Editing a minibinder against ribosomal protein uL13

The target was large ribosomal subunit protein uL13 from Candidatus Woesearchaeota archaeon.

Target sequence: MVTIDATGLIAGRLASYAAKQALLGKTVMIINAEKAVISGDVRRTINEAKYKKFVRGVPRKGPYYSKMPDRYLRRIIRGMLPKTVRGRTAFGRIKCFIGTPAEIGGEAITLPEANASKLPNLQRITIGKLCTELGGKHYG

Starting binder sequence: MSEEEREAYVAKIREEFEKLYDPERGTYEEFEEVIKKLMRKALEDGKSASEAIDLLDEALSETAEKLWGMSDDQFWDFLMQKMDELEEELQ

Co-folded model of the target and the binder:
């Protein structure tokens, strides 16, 4: 089992690491999901996340983005896994949390290579703020 | 949850779906309502929202493909959307 503190981590890099650990058979717990960072143009990121339309019969729209930061992050992780039985099994090993649940007993690790300080510019938004823009609660 | 418990719950979801939904006559709107009902039952049974989504995905992904042409990603996204809607309704 590995517990990762998402604070300040680039969501895509965090997600790639979590997917790899789950494919190796480890249970992956990710805390402070709302504090993970999405890099890139903030307006575009918000607009893509707000893209949500149900179409009767066969969906033709892009991915649904939850206003709950833990589900938002878990959706990103799902995209990093192979679309096979092995990938679906690995996905079930990954759990994301808003804040730090009391039942997490082990020490959380961080991923220095995923830290947002590695970004070439200041264009970024936390998942928590993005989810607030989607109509979710204020997560800090 | 053990693999045996997971398989039993998945089978329970499929069985309940068949009782509640007629694949030859049911509408898409009725499908949505049945999915939300099954989600509510999973929450009442103590499953987290993420567990419920994953269990329903395993139980009904083939059904959603056959009925509505949903890909794996489309159905999972549909389940996440329906869970968000259900939780808003319960508040």
């Amino acid at each position: 089992m590995v517990t990762i503190d998402a604070t300040g981590l680039i969501a895509g890099r965090l997600a790639s690491y979590a997917a790899k650990q789950a494919l190796l058979g480890k249970t992956v717990m990710i805390i402070n999901a709302e504090k993970a960072v999405i890099s890139g143009d903030v307006r575009r990121t918000i607009n893509e996340a707000k893209y949500k339309k149900f179409v009767r019969g066969v969906p033709r729209k892009g991915p649904y983005y939850s206003k709950m930061p833990d589900r938002y992050l878990r959706r990103i992780i799902r995209g990093m896994l192979p679309k096979t039985v092995r990938g679906r099994t690995a996905f079930g090993r990954i759990k994301c949390f808003i804040g730090t649940p009391a039942e997490i007993g082990g020490e959380a690790i961080t991923l220095p290579e995923a830290n947002a300080s590695k970004l070439p510019n200041l264009q970024r938004i936390t998942i928590g703020k993005l989810c607030t823009e989607l109509g979710g609660k204020h997560y800090g | 949850m053990s693999e045996e418990e997971r398989e039993a719950y998945v089978a329970k979801i499929r069985e309940e779906f068949e009782k509640l939904y007629d694949p030859e006559r049911g509408t898409y709107e009725e499908f949505e309502e049945v999915i939300k009902k099954l989600m509510r039952k999973a929450l009442e049974d103590g499953k987290s929202a993420s567990e419920a989504i994953d269990l329903l995905d395993e139980a009904l992904s083939e059904t959603a493909e056959k009925l509505w042409g949903m890909s794996d990603d489309q159905f999972w996204d549909f389940l996440m959307q329906k869970m968000d809607e259900l939780e808003e309704e319960l508040q």

All structures and all effects of edits were computed predictions, not measurements.

The first candidate was p.Asp84Asn/p.Glu87Gln. Both original binder residues formed salt bridges with target Arg71, and Asp84 also hydrogen-bonded to target Tyr64 and Ser66. The pair was predicted to be detrimental to binding, so the starting design remained the running best. No reliable complex emerged. Amides preserve size but remove charge, suggesting that negative charge mattered here.

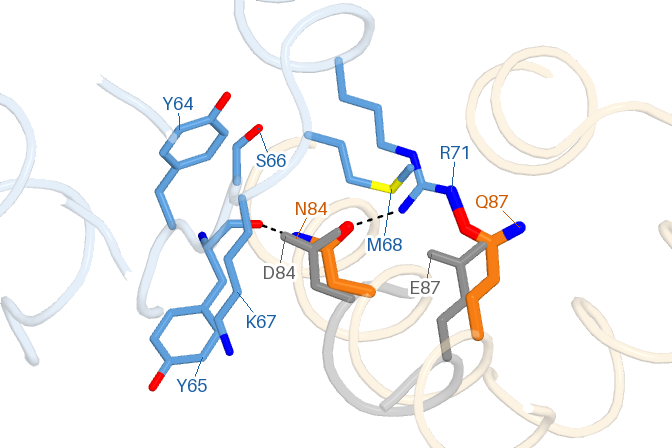
Binder p.Asp84Asn/p.Glu87Gln, old side chains gray and new orange, with target Tyr64, Ser66 and Arg71 in blue. Here and below, any dashes link polar atoms that lie close in one sampled model; a bond that most other predictions lack is treated as absent in the text.

In p.Glu32Met/p.Asp54Pro/p.Glu87Ala/p.Glu88Gln, the last three edits replaced salt-bridge partners of target Arg74, Arg71 and Lys67, respectively; Glu32 had no stable contact. This variant was expected to bind less tightly than the running best. Its placement was uncertain, plausibly because it shed acids and put proline, a helix breaker, into helix 3.

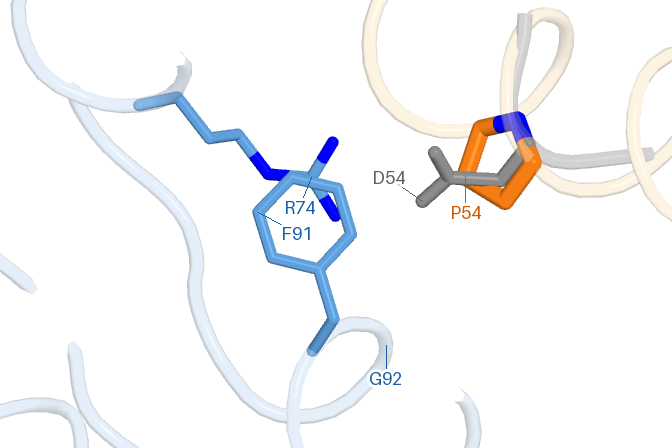
Binder p.Asp54Pro, overlaid on the earlier pose, with target Arg74 and Phe91.

Next came p.Tyr28Trp/p.Trp68Tyr/p.Asp72Trp/p.Gln74Arg. Binder Tyr28 had grazed target Gly57, Trp68 lacked a partner, and Asp72 and Gln74 made hydrogen bonds involving backbone atoms with target Arg78 and Pro59. Predicted binding basically went nowhere, and the edits were dropped. Trp72 lay against target Arg78, Lys83, Arg88 and Phe91 while Arg74 disengaged, so gains may have offset losses.

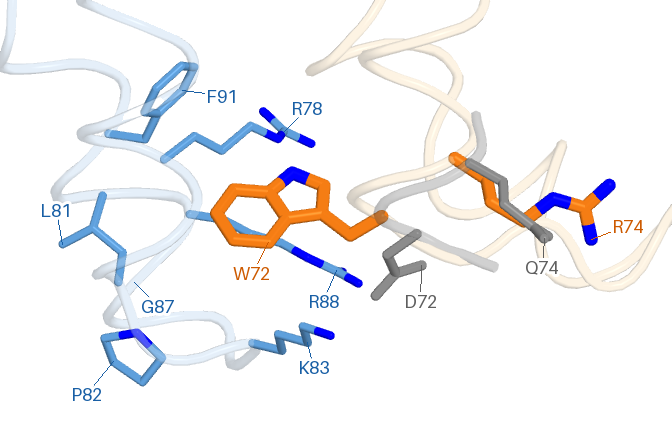
Binder p.Asp72Trp/p.Gln74Arg with target Arg78, Lys83, Arg88 and Phe91.

Before p.Ala49Glu/p.Ser50Tyr/p.Asp77Gln/p.Gln81Gly, binder Ala49 and Ser50 brushed target Arg71 and Arg74, Asp77 paired with target Arg75, and Gln81 rested on target Tyr64. The computed verdict was an impaired binder. No dependable arrangement was found; losing the salt bridge or loosening helix 4 with glycine could have been responsible.

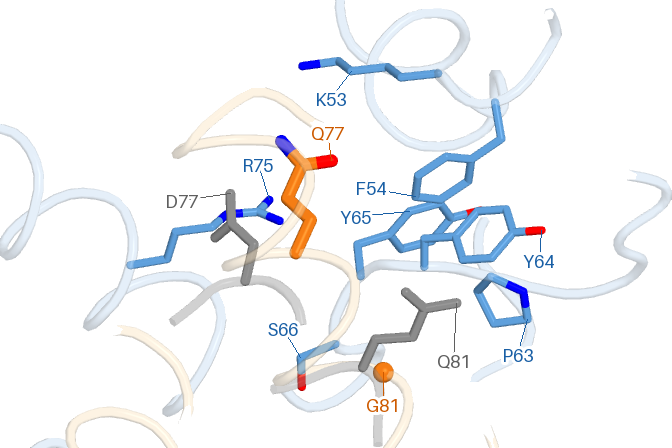
Binder p.Asp77Gln/p.Gln81Gly with target Pro63, Tyr64 and Arg75.

Candidate p.Tyr28Leu/p.Trp76Leu/p.Gln81Asp/p.Asp84Glu changed the peripheral Tyr28, a tryptophan lying against target Arg75, Arg78 and Phe91, and neighbors of target Tyr64. It made no appreciable difference to modelled complex formation and was not kept. Leu76 still met target Arg78 and Phe91, while Glu84 traded target Arg71 for Lys53 and Lys67. A smaller hydrophobe and a longer acid apparently sufficed.

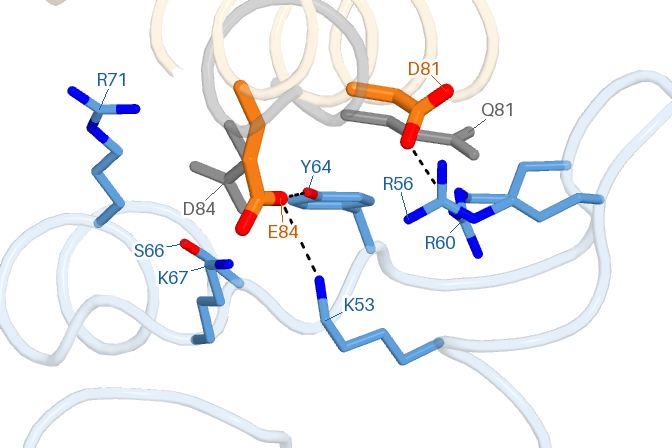
Binder p.Gln81Asp/p.Asp84Glu with target Lys53, Tyr64, Lys67 and Arg71.

With p.Glu29Lys/p.Ser50Ala/p.Asp77Gln/p.Asp84Asn, the binder gave up residues skimming target Arg56 and Arg74, along with acids paired with target Arg75 and Arg71. Relative to the running best, this was predicted to harm binding. The complex was poorly defined, again consistent with those arginines favoring acids on helix 4.

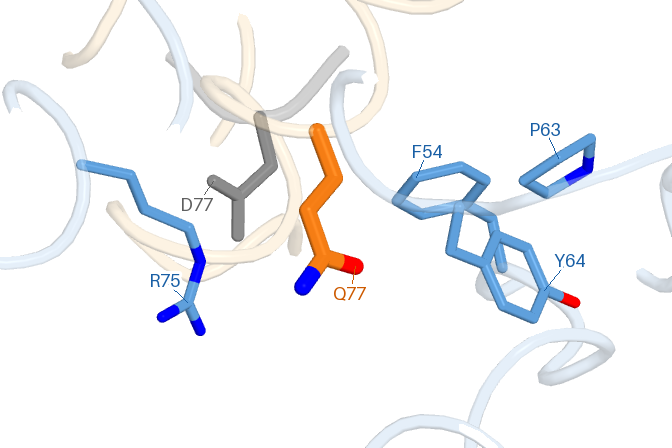
Binder p.Asp77Gln with target Pro63, Tyr64 and Arg75.

The edits p.Trp76Leu/p.Asp77Asn/p.Met80Asp/p.Asp84Glu ran along the face of helix 4 that met target Tyr64, Ser66, Arg71 and Arg75, all of which binder Met80 touched. The variant was expected to bind more weakly and could not be placed with confidence. Since Leu76 and Glu84 had been tolerated earlier, suspicion fell on neutralizing Asp77 or replacing the nonpolar Met80 with a short acid.

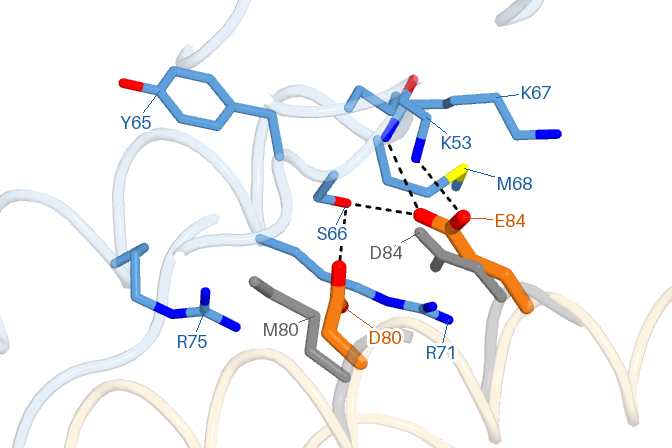
Binder p.Met80Asp/p.Asp84Glu with target Ser66, Lys67, Arg71 and Arg75.

Candidate p.Asp54Pro/p.Glu87Arg replaced acids paired with target Arg74 and Arg71. It pushed predicted binding downward, leaving no trustworthy geometry. Proline may have distorted helix 3 while removing a salt bridge, and the new arginine may have repelled target Arg71.

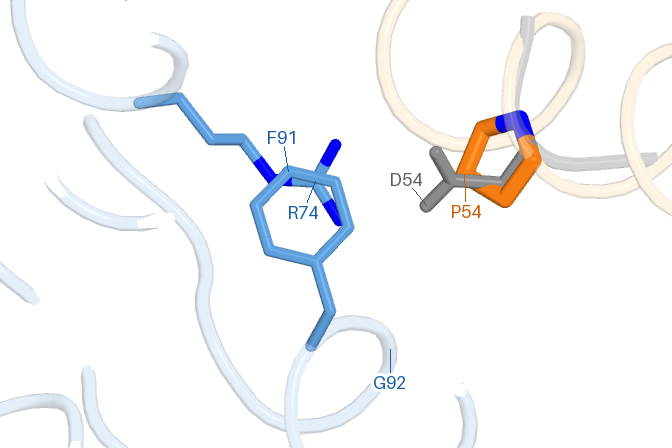
Binder p.Asp54Pro, superimposed on the earlier pose, with target Arg74, Phe91 and Gly92.

In p.Ser61Lys/p.Asp73Glu, the original serine had no lasting contact, while the aspartate formed salt bridges with target Arg78 and Lys83. The predicted verdict was an improved binder, and it became the running best. Glu73 kept those bridges, and binder Ser50 and Asp54 settled against target Arg74 and Phe91. Yet Lys61 sat near the like-charged target Arg88, and other contacts lapsed, so the structure did not clearly explain the gain.

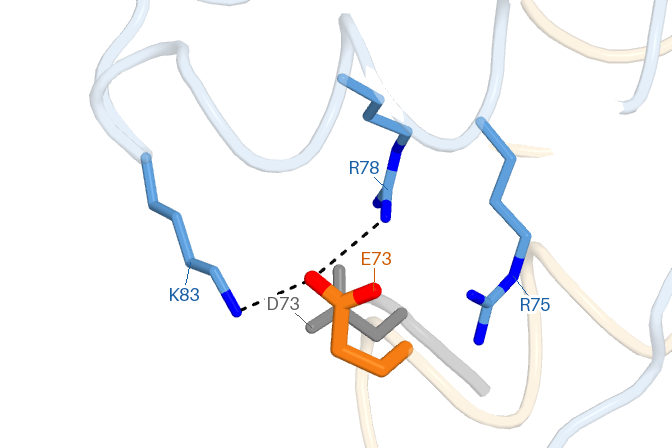
Binder p.Asp73Glu with target Arg75, Arg78 and Lys83.

On this new background, p.Lys37Ala/p.Gln81Met changed a lysine without a regular partner and the glutamine resting on target Tyr64. The modelled consequence for complex formation was a large loss. No credible complex was available to explain why.

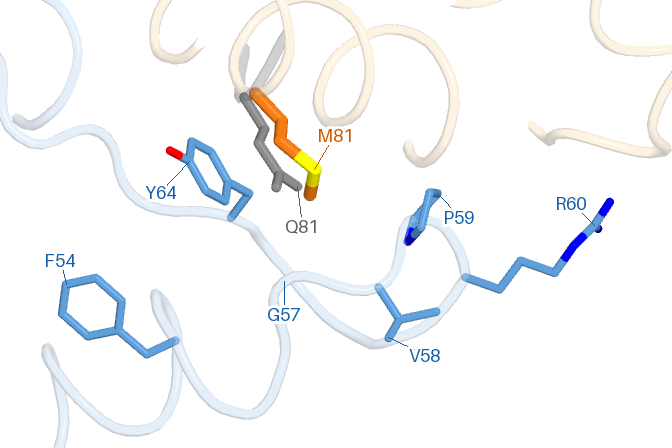
Binder p.Gln81Met with target Phe54, Arg60 and Tyr64.

The residues replaced in p.Glu29Lys/p.Ala49Met/p.Asp72Asn/p.Gln91Leu had only grazed target Arg56, Arg71, Arg78 and Lys137, respectively. The set was predicted to be strongly detrimental. Its contacts were unresolved, but making the binder more positive beside these basic residues could have weakened attraction.

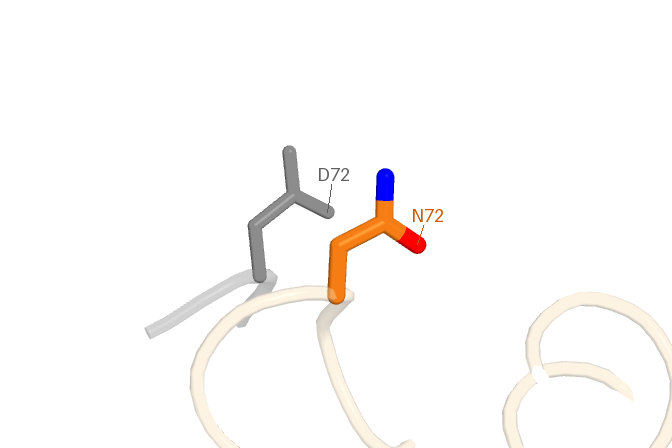
Binder p.Asp72Asn, with no target residue near enough to draw.

Candidate p.Val10Ala/p.Lys37Ala/p.Glu73Asp/p.Gln81Met altered two residues lacking stable contacts, the acid facing target Arg78 and Lys83, and the glutamine on target Tyr64. It was expected to bind less tightly than the running best. Asp73 held its bridges and Met81 additionally reached target Phe54, but binder Tyr28 left target Val58 and Pro59, and Ser50 left target Arg74. Those losses may have contributed.

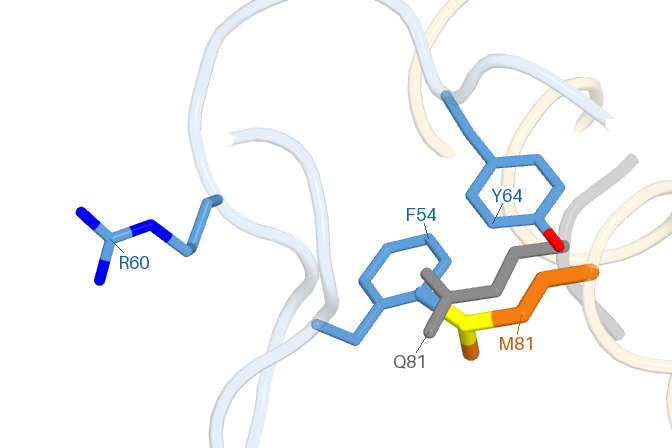
Binder p.Gln81Met with target Phe54, Arg60 and Tyr64.

The pair p.Glu73Asp/p.Gln81Met revisited just those partners of target Arg78, Lys83 and Tyr64. Predicted binding basically stayed put, as did the running best. Met81 lay on target Tyr64, and binder Asp72 and Asp73 both reached target Arg88, perhaps offsetting lost packing elsewhere. Methionine was thus tolerable here, implicating the alanine edits in the previous decline.

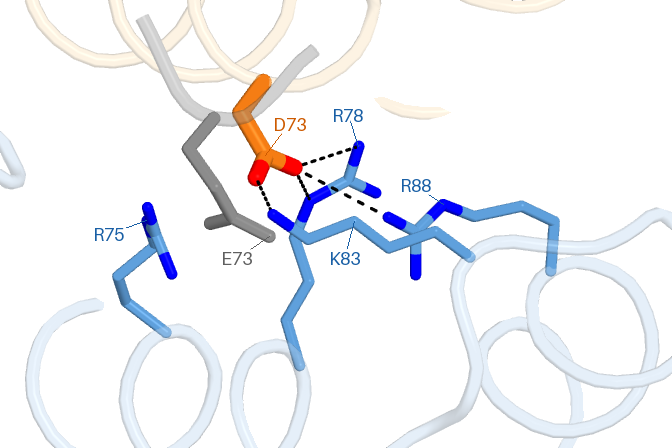
Binder p.Glu73Asp with target Arg78, Lys83 and Arg88.

Before p.Lys61Trp/p.Met83Glu, binder Lys61 lay near target Arg88, and Met83 lightly touched target Arg71. The computed verdict was a severely impaired binder, with no settled position on the target. A bulky ring or a new charge might have disturbed the binder's own helix packing.

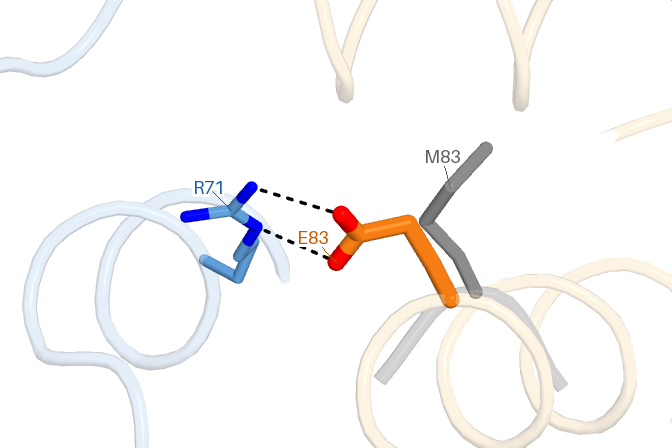
Binder p.Met83Glu with target Arg71.

Next, p.Glu29Asp/p.Asp84Thr shortened an acid skimming target Arg56 and replaced the one engaging target Tyr64, Ser66 and Arg71. The predicted consequence was a large loss in complex formation. The geometry was unreliable, but Thr84 seemed the likelier cause, being uncharged, branched near the backbone and poorly suited to a helix.

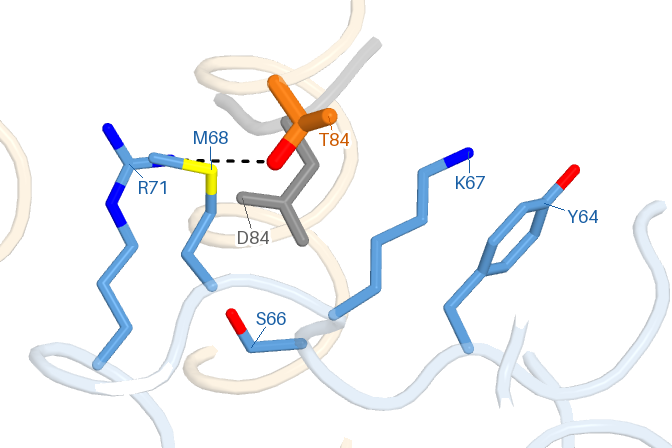
Binder p.Asp84Thr with target Tyr64, Ser66 and Arg71.

Candidate p.Tyr28Phe/p.Glu29Lys/p.Asp77Tyr/p.Glu87Gly changed residues beside the target stretch from Arg56 to Pro59, plus acids paired with target Arg75 and Arg71. It was predicted to be highly detrimental and yielded no convincing complex. Lost negative charge and crowding by Tyr77 were both plausible causes.

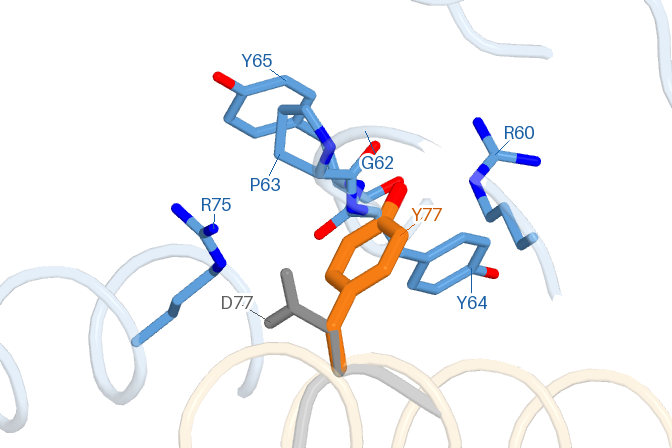
Binder p.Asp77Tyr, overlaid on the earlier pose, with target Pro63, Tyr64 and Arg75.

In p.Gln81Asn/p.Glu88Ser, the outgoing residues had leaned on target Tyr64 and formed a salt bridge with target Lys67, respectively. The variant was expected to bind far less tightly. Its placement was doubtful, perhaps because serine could not replace the charge and asparagine favors helices less than glutamine does.

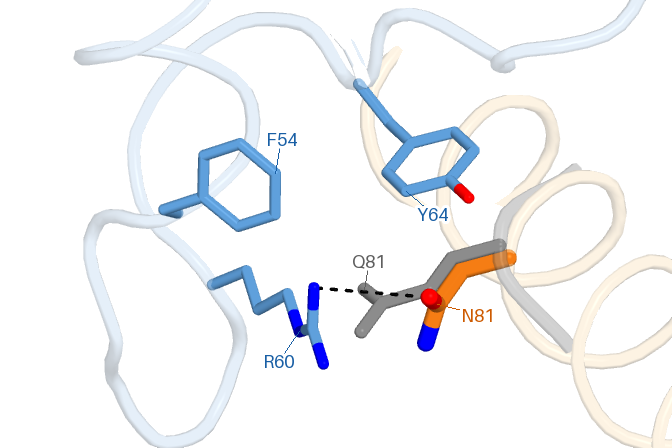
Binder p.Gln81Asn with target Phe54, Arg60 and Tyr64.

Candidate p.Glu33Lys/p.Lys37Ala/p.Glu73Asp/p.Glu87Pro changed two helix 2 residues without persistent contacts, the acid facing target Arg78 and Lys83, and a loop acid paired with target Arg71. It pushed predicted binding sharply upward and became the running best. Of the new residues, only Asp73 consistently engaged the target, keeping the existing bridges. Binder Asp72 gained bridges to target Arg78 and Arg88, and Gln74 settled on target Pro59. Similar Asp72 bridges had appeared before without benefit, so the contacts explained little, and no single edit could be credited.

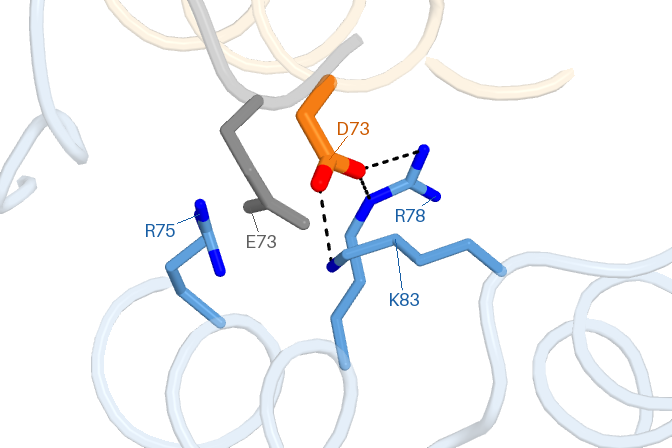
Binder p.Glu73Asp with target Arg75, Arg78 and Lys83.

That candidate was the overall best, with a confidently modelled interface and far better predicted binding than the start. Position 73 had returned to aspartate, leaving the net edits p.Glu33Lys/p.Lys37Ala/p.Ser61Lys/p.Glu87Pro.

Final binder sequence: MSEEEREAYVAKIREEFEKLYDPERGTYEEFEKVIKALMRKALEDGKSASEAIDLLDEALKETAEKLWGMSDDQFWDFLMQKMDELPEELQ

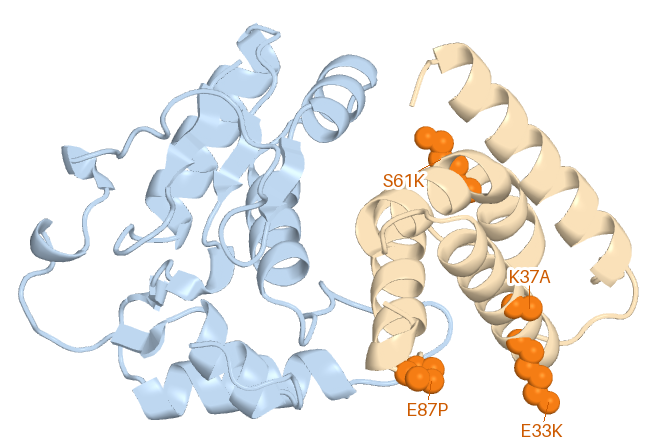
The final complex, with the target pale blue, the binder pale orange and side chains differing from the start as orange spheres.

Against this basic surface, the predictions favored an acidic helix 4: binder Asp72 facing target Arg78 and Arg88, either acid at 73 facing target Arg78 and Lys83, Asp77 facing target Arg75, and an acid at 84 near target Lys53, Tyr64 and Arg71. Binder Asp54 and Glu88 added flanking bridges to target Arg74 and Lys67. Between the charges, the predictions favored nonpolar packing, with tryptophan or leucine at 76 against target Arg78 and Phe91, and Met80 against target Tyr64, supported by Gln81.

They disfavored combinations that removed the acid at binder position 77, 84 or 88, charged position 80, or put proline at helical position 54. Not every salt bridge was needed, since the best design carried proline at loop position 87. Because edits always came in groups, these preferences remained inferences about individual positions.